A binder for this site on a DUF7489 domain-containing protein from Actinomycetes faced a chemically mixed surface. Its strands and loops placed small hydrophobic side chains, which favor burial, beside acidic and basic ones, which are costly to take out of water without a partner.

The target sequence was: MSDSWEGVVLRKSRGLLDGSNLYRRLTIRLADGTAVKVRVDRDVWNNVTVGDTVSKAPGRKPVIVD

The starting binder, a 121-residue nanobody (VHH), was: EVQLLESGGGLVQPGGSLRLSCAASGFTFNFPAESWVRQAPGKGPEWVSGIFKSSNFIYYADSVKGRFTISRDNSKNTLYLQMNSLRAEDTAVYYCARLDVYEDKVPRDYRGQGTLVTVSS

Backbone model:
């Protein structure tokens, strides 16, 4: 998985890693029609909405593009 | 429910140009991701170009870069594909695919019936 991507948020999800460690994911629709799941921190997860276009540059947190 | 109608296909000589249109009808016109896909006779589908809600995020397959231009007119809720310098290998049925995403719904890719482009002498 590249540290760079752009796409539309299809779904937001939360999960536990073997026990009680919570982590947050976005399912992202890429330009070519495929989808990827990416792990994001709490602040990013809380601020994005399904249907947002999001851009991730290497070494930087994802931002909503609009 | 959203319905999509592709148009603008036809027979054209190599080196010619065509402009495809994809009109949407229905109550909701918020397509954060839109694309063109083509299918040549006897082959599987091939993604051609895509655009996100912001027109700054435009993508092309290597086979069409420099020849095709994707665009949209939000006032008409219409997606376009300008095809220049057409070649025989561009012969295919062209479909638009437009993604509809809402928090309370399963994401849906809407696709029309396609428009045939034939590039031949």
């Amino acid at each position: 998985m590249s540290d760079s991507w752009e796409g539309v948020v299809l779904r937001k999800s939360r999960g536990l890693l073997d026990g009680s460690n919570l982590y947050r994911r976005l399912t992202i629709r890429l330009a070519d029609g495929t989808a990827v799941k990416v792990r994001v921190d709490r602040d990013v997860w809380n601020n994005v909405t399904v249907g947002d276009t999001v851009s991730k540059a290497p070494g930087r947190k994802p931002v909503i593009v609009d | 429910e959203v319905q999509l109608l592709e148009s603008g296909g036809g027979l054209v000589q190599p080196g010619g140009s065509l402009r495809l249109s994809c009109a949407a009808s229905g109550f909701t016109f918020n397509f954060p991701a839109e694309s063109w896909v083509r299918q040549a006779p006897g082959k599987g589908p091939e993604w051609v170009s895509g655009i996100f809600k912001s027109s700054n995020f435009i993508y092309y397959a290597d086979s069409v870069k420099g020849r095709f231009t994707i665009s949209r007119d939000n006032s008409k809720n219409t997606l376009y594909l300008q095809m220049n310098s057409l070649r025989a290998e561009d012969t295919a049925v062209y479909y638009c695919a437009r993604l509809d995403v809402y928090e309370d719904k399963v994401p849906r890719d809407y696709r029309g019936q396609g428009t045939l482009v034939t590039v031949s002498s």

All structures and outcomes were computed, and none was checked by experiment. Each design applied one or more swaps to the current lead, the best binder up to that point, and was compared with it. Residues were numbered sequentially along each chain, without an antibody numbering scheme.

The first design, P32Y/F52D, was flagged as probably far looser than the starting binder. The binder's Pro32, in CDR1, had rested on target Val8, while its Phe52, in CDR2, had covered target Glu6, Gly7, Val8, Leu30, Ala31 and Thr53. The variant could not be placed reliably. Trading a broad ring for a carboxylate near Glu6 was a plausible cause, but the bulkier tyrosine could also have contributed.

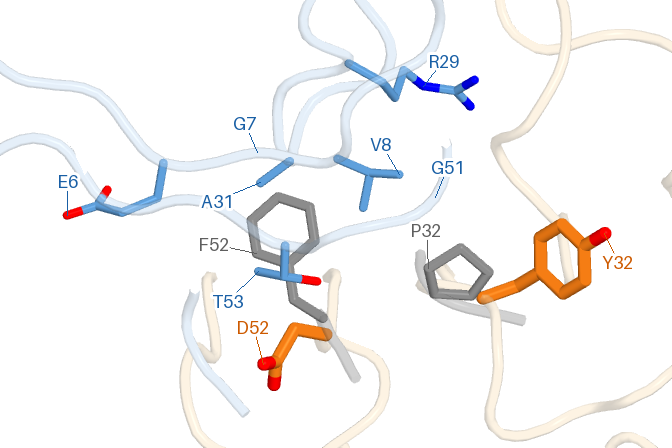
P32Y/F52D is laid onto the earlier pose near target Glu6, Val8, Ala31 and Thr53, with old side chains gray, new ones orange and target residues blue. Each close-up shows one of several predicted models, with close polar atoms joined by dashes; some don't hold up in repeat predictions, and the text doesn't count them.

The Y59R/D109L variant probably bound much worse. In the current lead, Tyr59 of CDR2 hydrogen-bonded to target Glu6 and lay against target Ala31, and Asp109 of CDR3 formed a salt bridge with target Arg29. No dependable pose emerged for the variant. Leucine could not have kept the salt bridge, although the cost could not be divided between the two swaps.

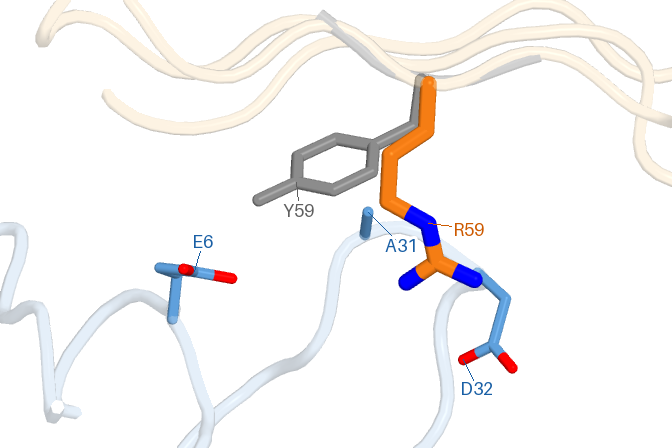
Y59R is laid onto the earlier pose beside target Glu6, Ala31 and Asp32.

With L99I, predicted affinity diminished versus the current lead. The binder's Leu99, in CDR3, had nestled against target Val8, Leu10 and Arg29, whereas the isoleucine variant's placement was uncertain. Because the two side chains share size and hydrophobic character, the loss suggested that branching next to the backbone fitted this patch less well.

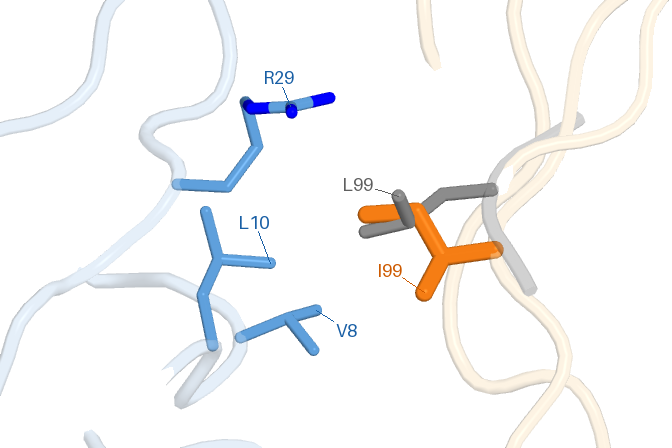
L99I is shown with target Val8, Leu10 and Arg29.

Bearing the A33L swap, the binder was predicted to bind far more strongly. Its Ala33, in CDR1, had only grazed target Val8, but leucine reached target Arg29 and Ala31. The longer side chain probably filled space that a methyl group had left open, burying more nonpolar surface. Although binder Phe57 lost its contact with target Val65, this design became the current lead.

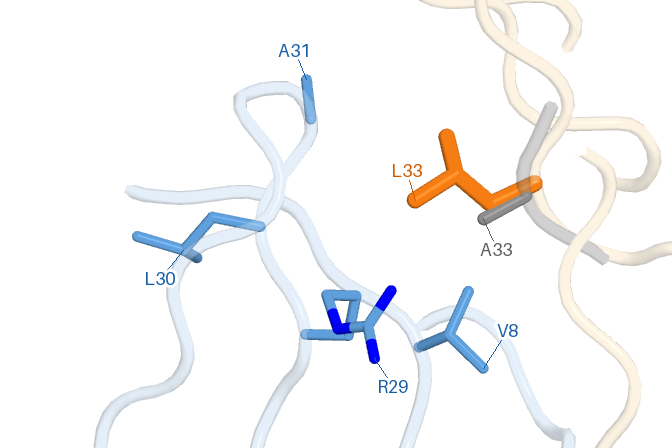
A33L is shown with target Val8, Arg29, Leu30 and Ala31.

The computed verdict on D100A/Y102D was a gain. In CDR3, position 100 made no lasting target contact as either aspartate or alanine, and replacing Tyr102 removed only a faint touch on target Val50. The contacts did not explain the improvement, and neither swap could be credited alone. Both were carried forward with A33L.

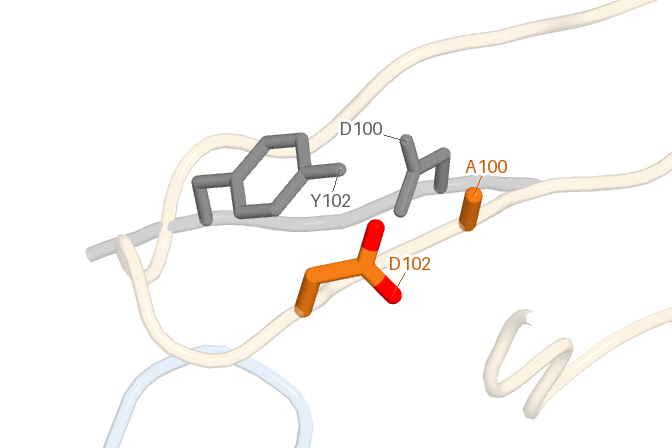
D100A/Y102D is shown with the old binder laid onto the new pose and no target residue close enough to draw.

D109T was marked as probably looser than the current lead. The salt bridge from binder Asp109 to target Arg29 disappeared, and threonine found no stable partner. The binder's framework residue Trp47 also lost its packing and backbone hydrogen bond with target Ala31, and its Pro107 left target Val50. New contacts with target Asp32 and Gly33 evidently did not compensate, which suggested that the charge pair helped to seat the binder.

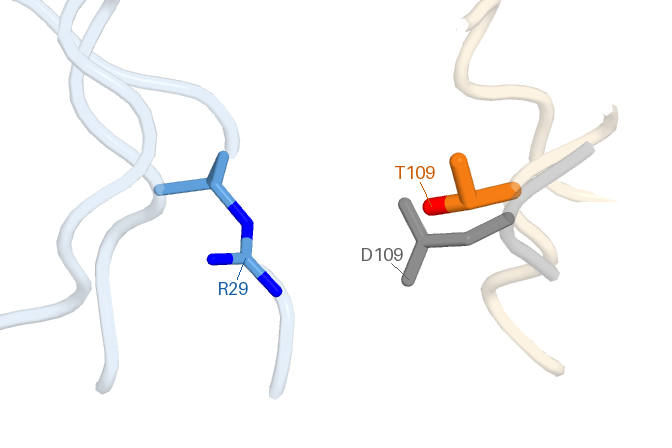
D109T is shown with target Arg29.

The F52Y variant probably bound the target less well. Binder Tyr52 kept the ring's contacts with target Glu6, Gly7, Val8, Ala31 and Thr53, and added hydrogen bonds to the backbone of Glu6 and Ala31. A hydroxyl must shed water to enter an interface, and here the new bonds may not have repaid that cost.

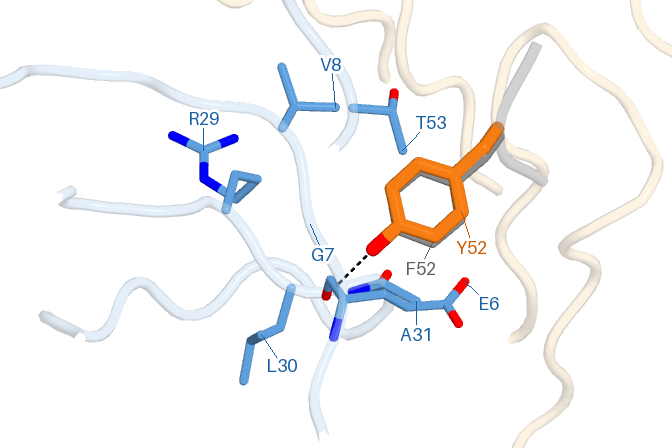
F52Y is shown with target Glu6, Gly7, Val8, Ala31 and Thr53.

For L99Y, modelled affinity fell far below that of the current lead. Binder Tyr99 met target Val8, Leu10 and Arg29, just as leucine had, so the contacts alone did not account for the drop. A rigid ring with a polar tip was possibly too large and too hydrophilic for this patch.

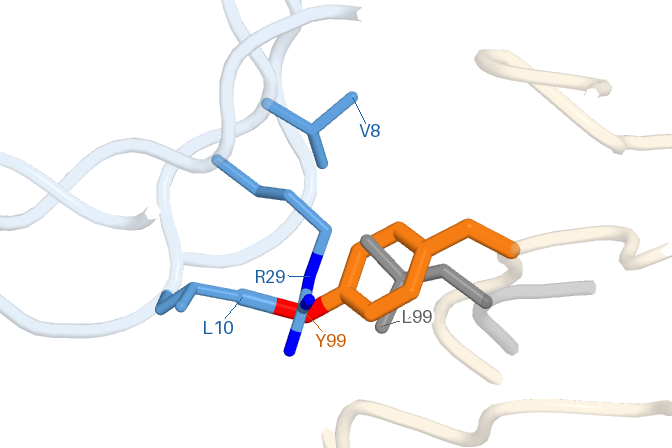
L99Y is shown with target Val8, Leu10 and Arg29.

Carrying S54G, the binder was expected to bind with roughly unchanged strength. Its Ser54, in CDR2, had brushed target Thr53, Val65 and Asp66, and glycine retained only a marginal contact with Asp66. These glancing contacts apparently contributed little, and the swap was not kept.

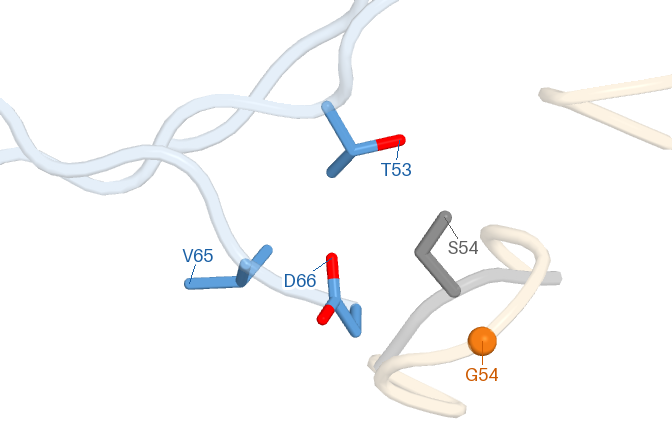
S54G is shown with target Thr53, Val65 and Asp66.

F52L/P107E came out as a predicted loss. Binder Leu52 reached only target Glu6 and Gly7, giving up Val8, Ala31 and Thr53. In CDR3, Glu107 kept proline's contact with target Leu10, lost Val50 and formed a salt bridge with target Arg11. Among other shifts, binder Ser54 gained a hydrogen bond to target Thr53, while binder Trp47 lost its hold on target Ala31. Reduced coverage at position 52 may have outweighed the new polar bonds, but neither swap was tested alone.

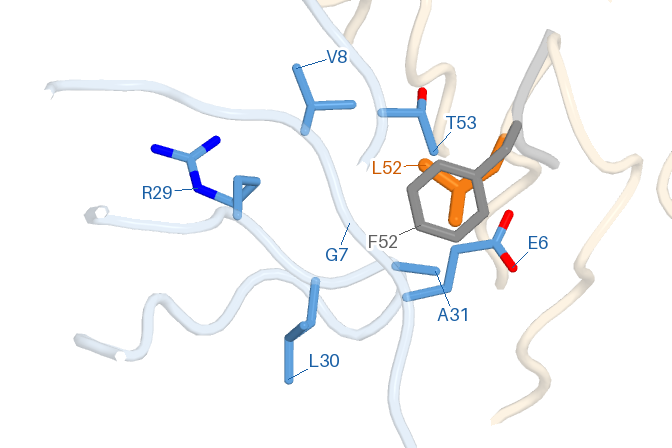
F52L is shown with target Glu6, Gly7, Val8, Ala31 and Thr53.

P32L/V101S registered as probably looser than the current lead. Binder Leu32 still leaned on target Val8, but Ser101, in CDR3, lost the contacts that valine had made with target Val50 and Gly51. Binder Trp47 again parted from target Ala31, although binder Phe52 and Phe57 picked up target Leu30 and Ala31, respectively. The missing hydrophobic contact at position 101 offered one explanation, without excluding an effect of replacing the rigid proline.

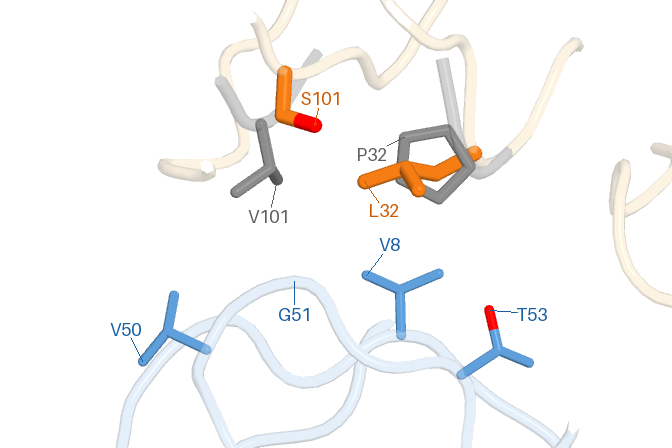
P32L/V101S is shown with target Val8, Val50, Gly51 and Thr53.

The K105R variant probably bound about as well as the current lead. Lysine and arginine at this CDR3 position both lay against target Val50, and arginine added a hydrogen bond to that residue's backbone. Competition from water may have left the extra bond with little net value. Lys105 stayed in the binder.

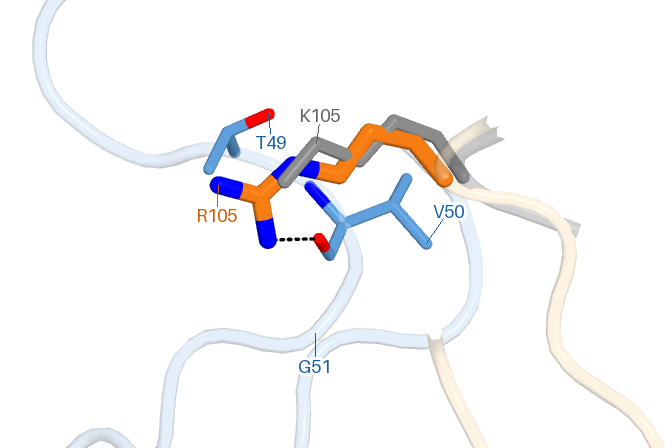
K105R is shown with target Thr49, Val50 and Gly51.

Predicted affinity was greatly diminished by L99R. Binder Leu99 had sat against target Val8, Leu10 and Arg29, and no trustworthy arrangement was obtained with arginine in its place. A long, positive side chain was presumably ill suited both to the two hydrophobic residues and to the like charge of Arg29.

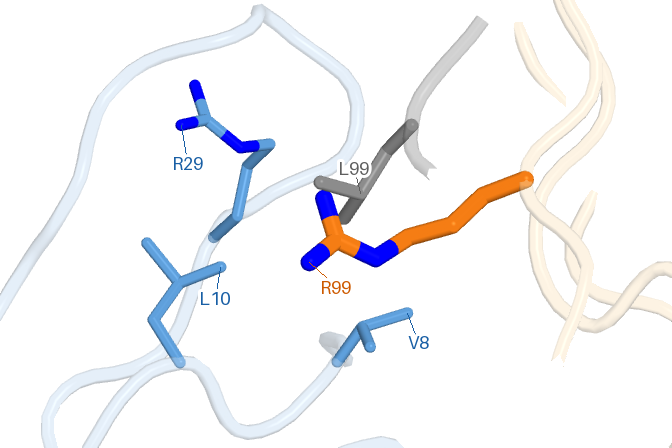
L99R is shown with target Val8, Leu10 and Arg29.

With the F57R swap, the binder was modelled as binding more strongly. Its Phe57, in CDR2, had rested against target Glu6 without answering that residue's charge. Arginine preserved the contact and added a salt bridge, which was the likely source of the gain. This design became the current lead.

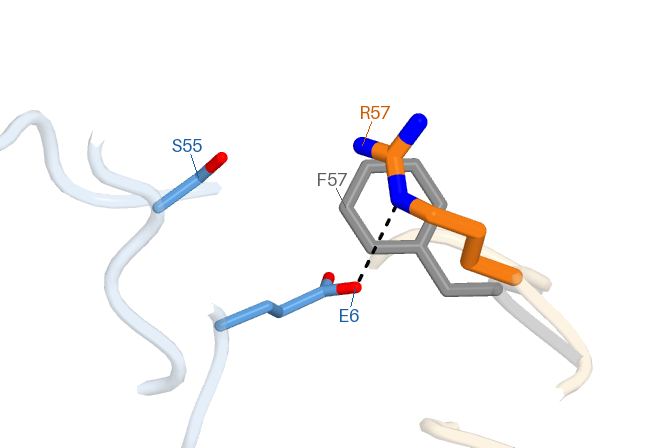
F57R is shown with target Glu6 and Ser55.

The computed verdict on R57Y was a loss. Binder Tyr57 remained against target Glu6, but the salt bridge was gone and no hydrogen bond replaced it. A neutral polar group thus appeared to be a poor substitute for a positive charge.

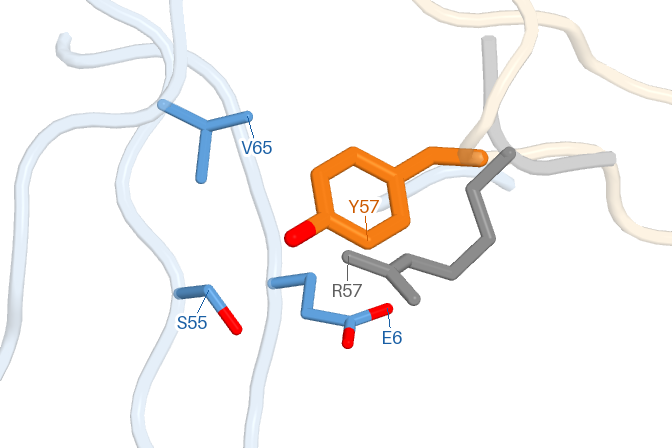
R57Y is shown with target Glu6, Ser55 and Val65.

R57L was flagged as probably looser than the current lead. Binder Leu57 likewise touched target Glu6 without pairing with its carboxylate. Phenylalanine, tyrosine and leucine had all made this contact and all ranked below arginine, which pointed to charge as the useful property.

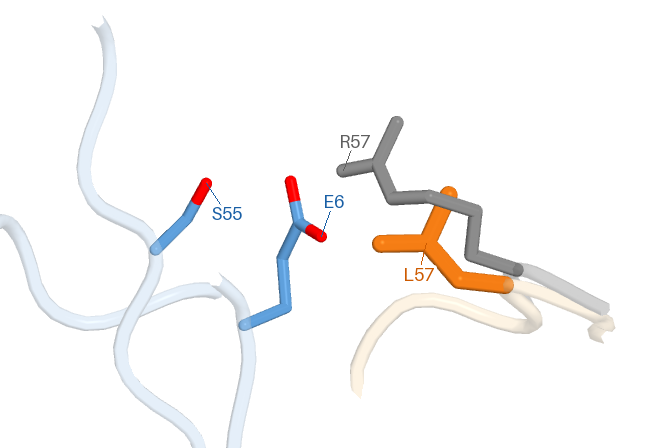
R57L is shown with target Glu6 and Ser55.

The L33I/Y59V variant probably bound far worse. Binder Ile33 contacted target Val8 and Arg29 in place of Ala31. Binder Val59 lost tyrosine's hydrogen bond and packing with target Glu6 and scarcely reached Ala31, while binder Phe52 lost target Thr53. Both swaps thinned the coverage of Ala31, so either or both could have caused the decline.

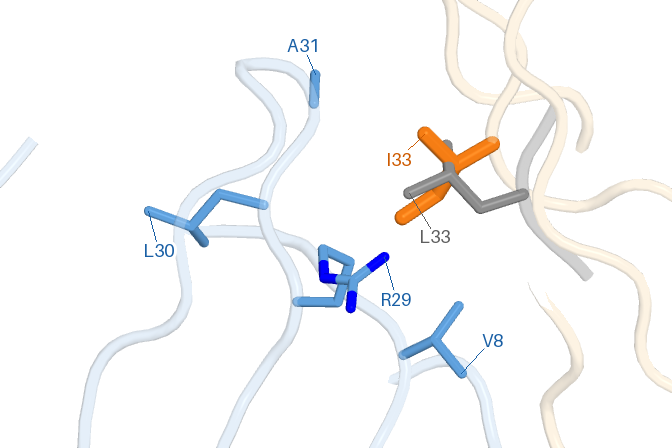
L33I is shown with target Val8, Arg29, Leu30 and Ala31.

For L99F, expected affinity dropped relative to the current lead. Binder Phe99 kept the contacts with target Val8, Leu10 and Arg29, but binder Pro107 came away from target Val50, perhaps because the ring displaced part of CDR3. The loss was milder than with tyrosine or arginine, consistent with a patch that penalized altered shape and penalized added polarity further.

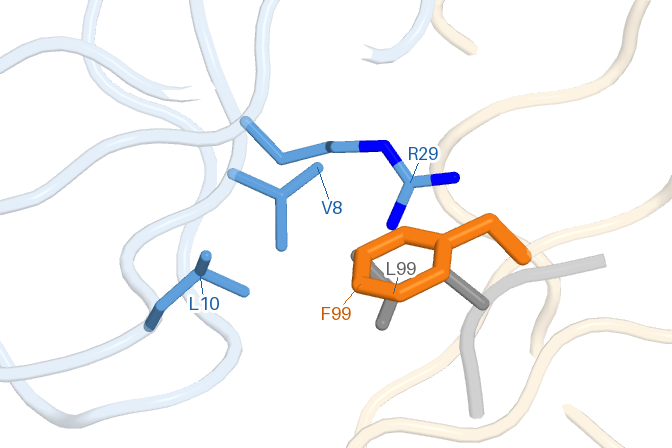
L99F is shown with target Val8, Leu10 and Arg29.

The best design overall carried A33L/F57R/D100A/Y102D. It was predicted to bind far better than the starting nanobody, and its interface was modelled with confidence.

Its sequence was: EVQLLESGGGLVQPGGSLRLSCAASGFTFNFPLESWVRQAPGKGPEWVSGIFKSSNRIYYADSVKGRFTISRDNSKNTLYLQMNSLRAEDTAVYYCARLAVDEDKVPRDYRGQGTLVTVSS

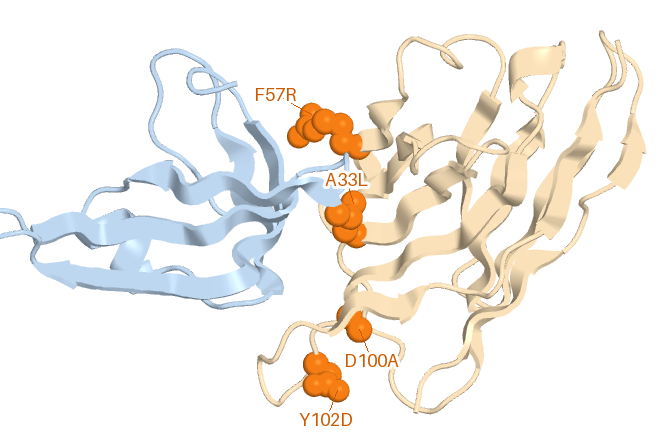
The whole final complex is shown with the target pale blue, the binder pale orange and the side chains of A33L/F57R/D100A/Y102D as orange spheres.

Taken together, the predictions favored closely fitted nonpolar side chains over target Val8, Leu10 and Ala31. On the binder, this meant leucine rather than alanine at position 33, phenylalanine at 52, and leucine at 99, where every replacement tried ranked lower. They also favored opposite charges facing the target's charged residues, with binder Arg57 against Glu6 and binder Asp109 against Arg29.

Around these positions, the best design used Ser55 and Tyr59 to hydrogen-bond with target Glu6, and Trp47 to bond with the backbone of target Ala31. Its Pro32 lay on target Val8, its Val101 on target Val50 and Gly51, and its Pro107 on target Leu10 and Val50. None of these binder residues was varied alone, so their separate contributions remained uncertain. Binder Ala100 and Asp102 were favored as a pair despite lacking stable target contacts, while the swaps tried at 54 and 105 made little difference.

The predictions disfavored a ring, a positive charge or branching next to the backbone at binder position 99, a hydroxyl on the ring at 52, and neutral residues at 57 or 109. Extra hydrogen bonds to the target backbone did not by themselves raise predicted affinity, which appeared to depend more on hydrophobic fit and on pairing with the charges of target Glu6 and Arg29.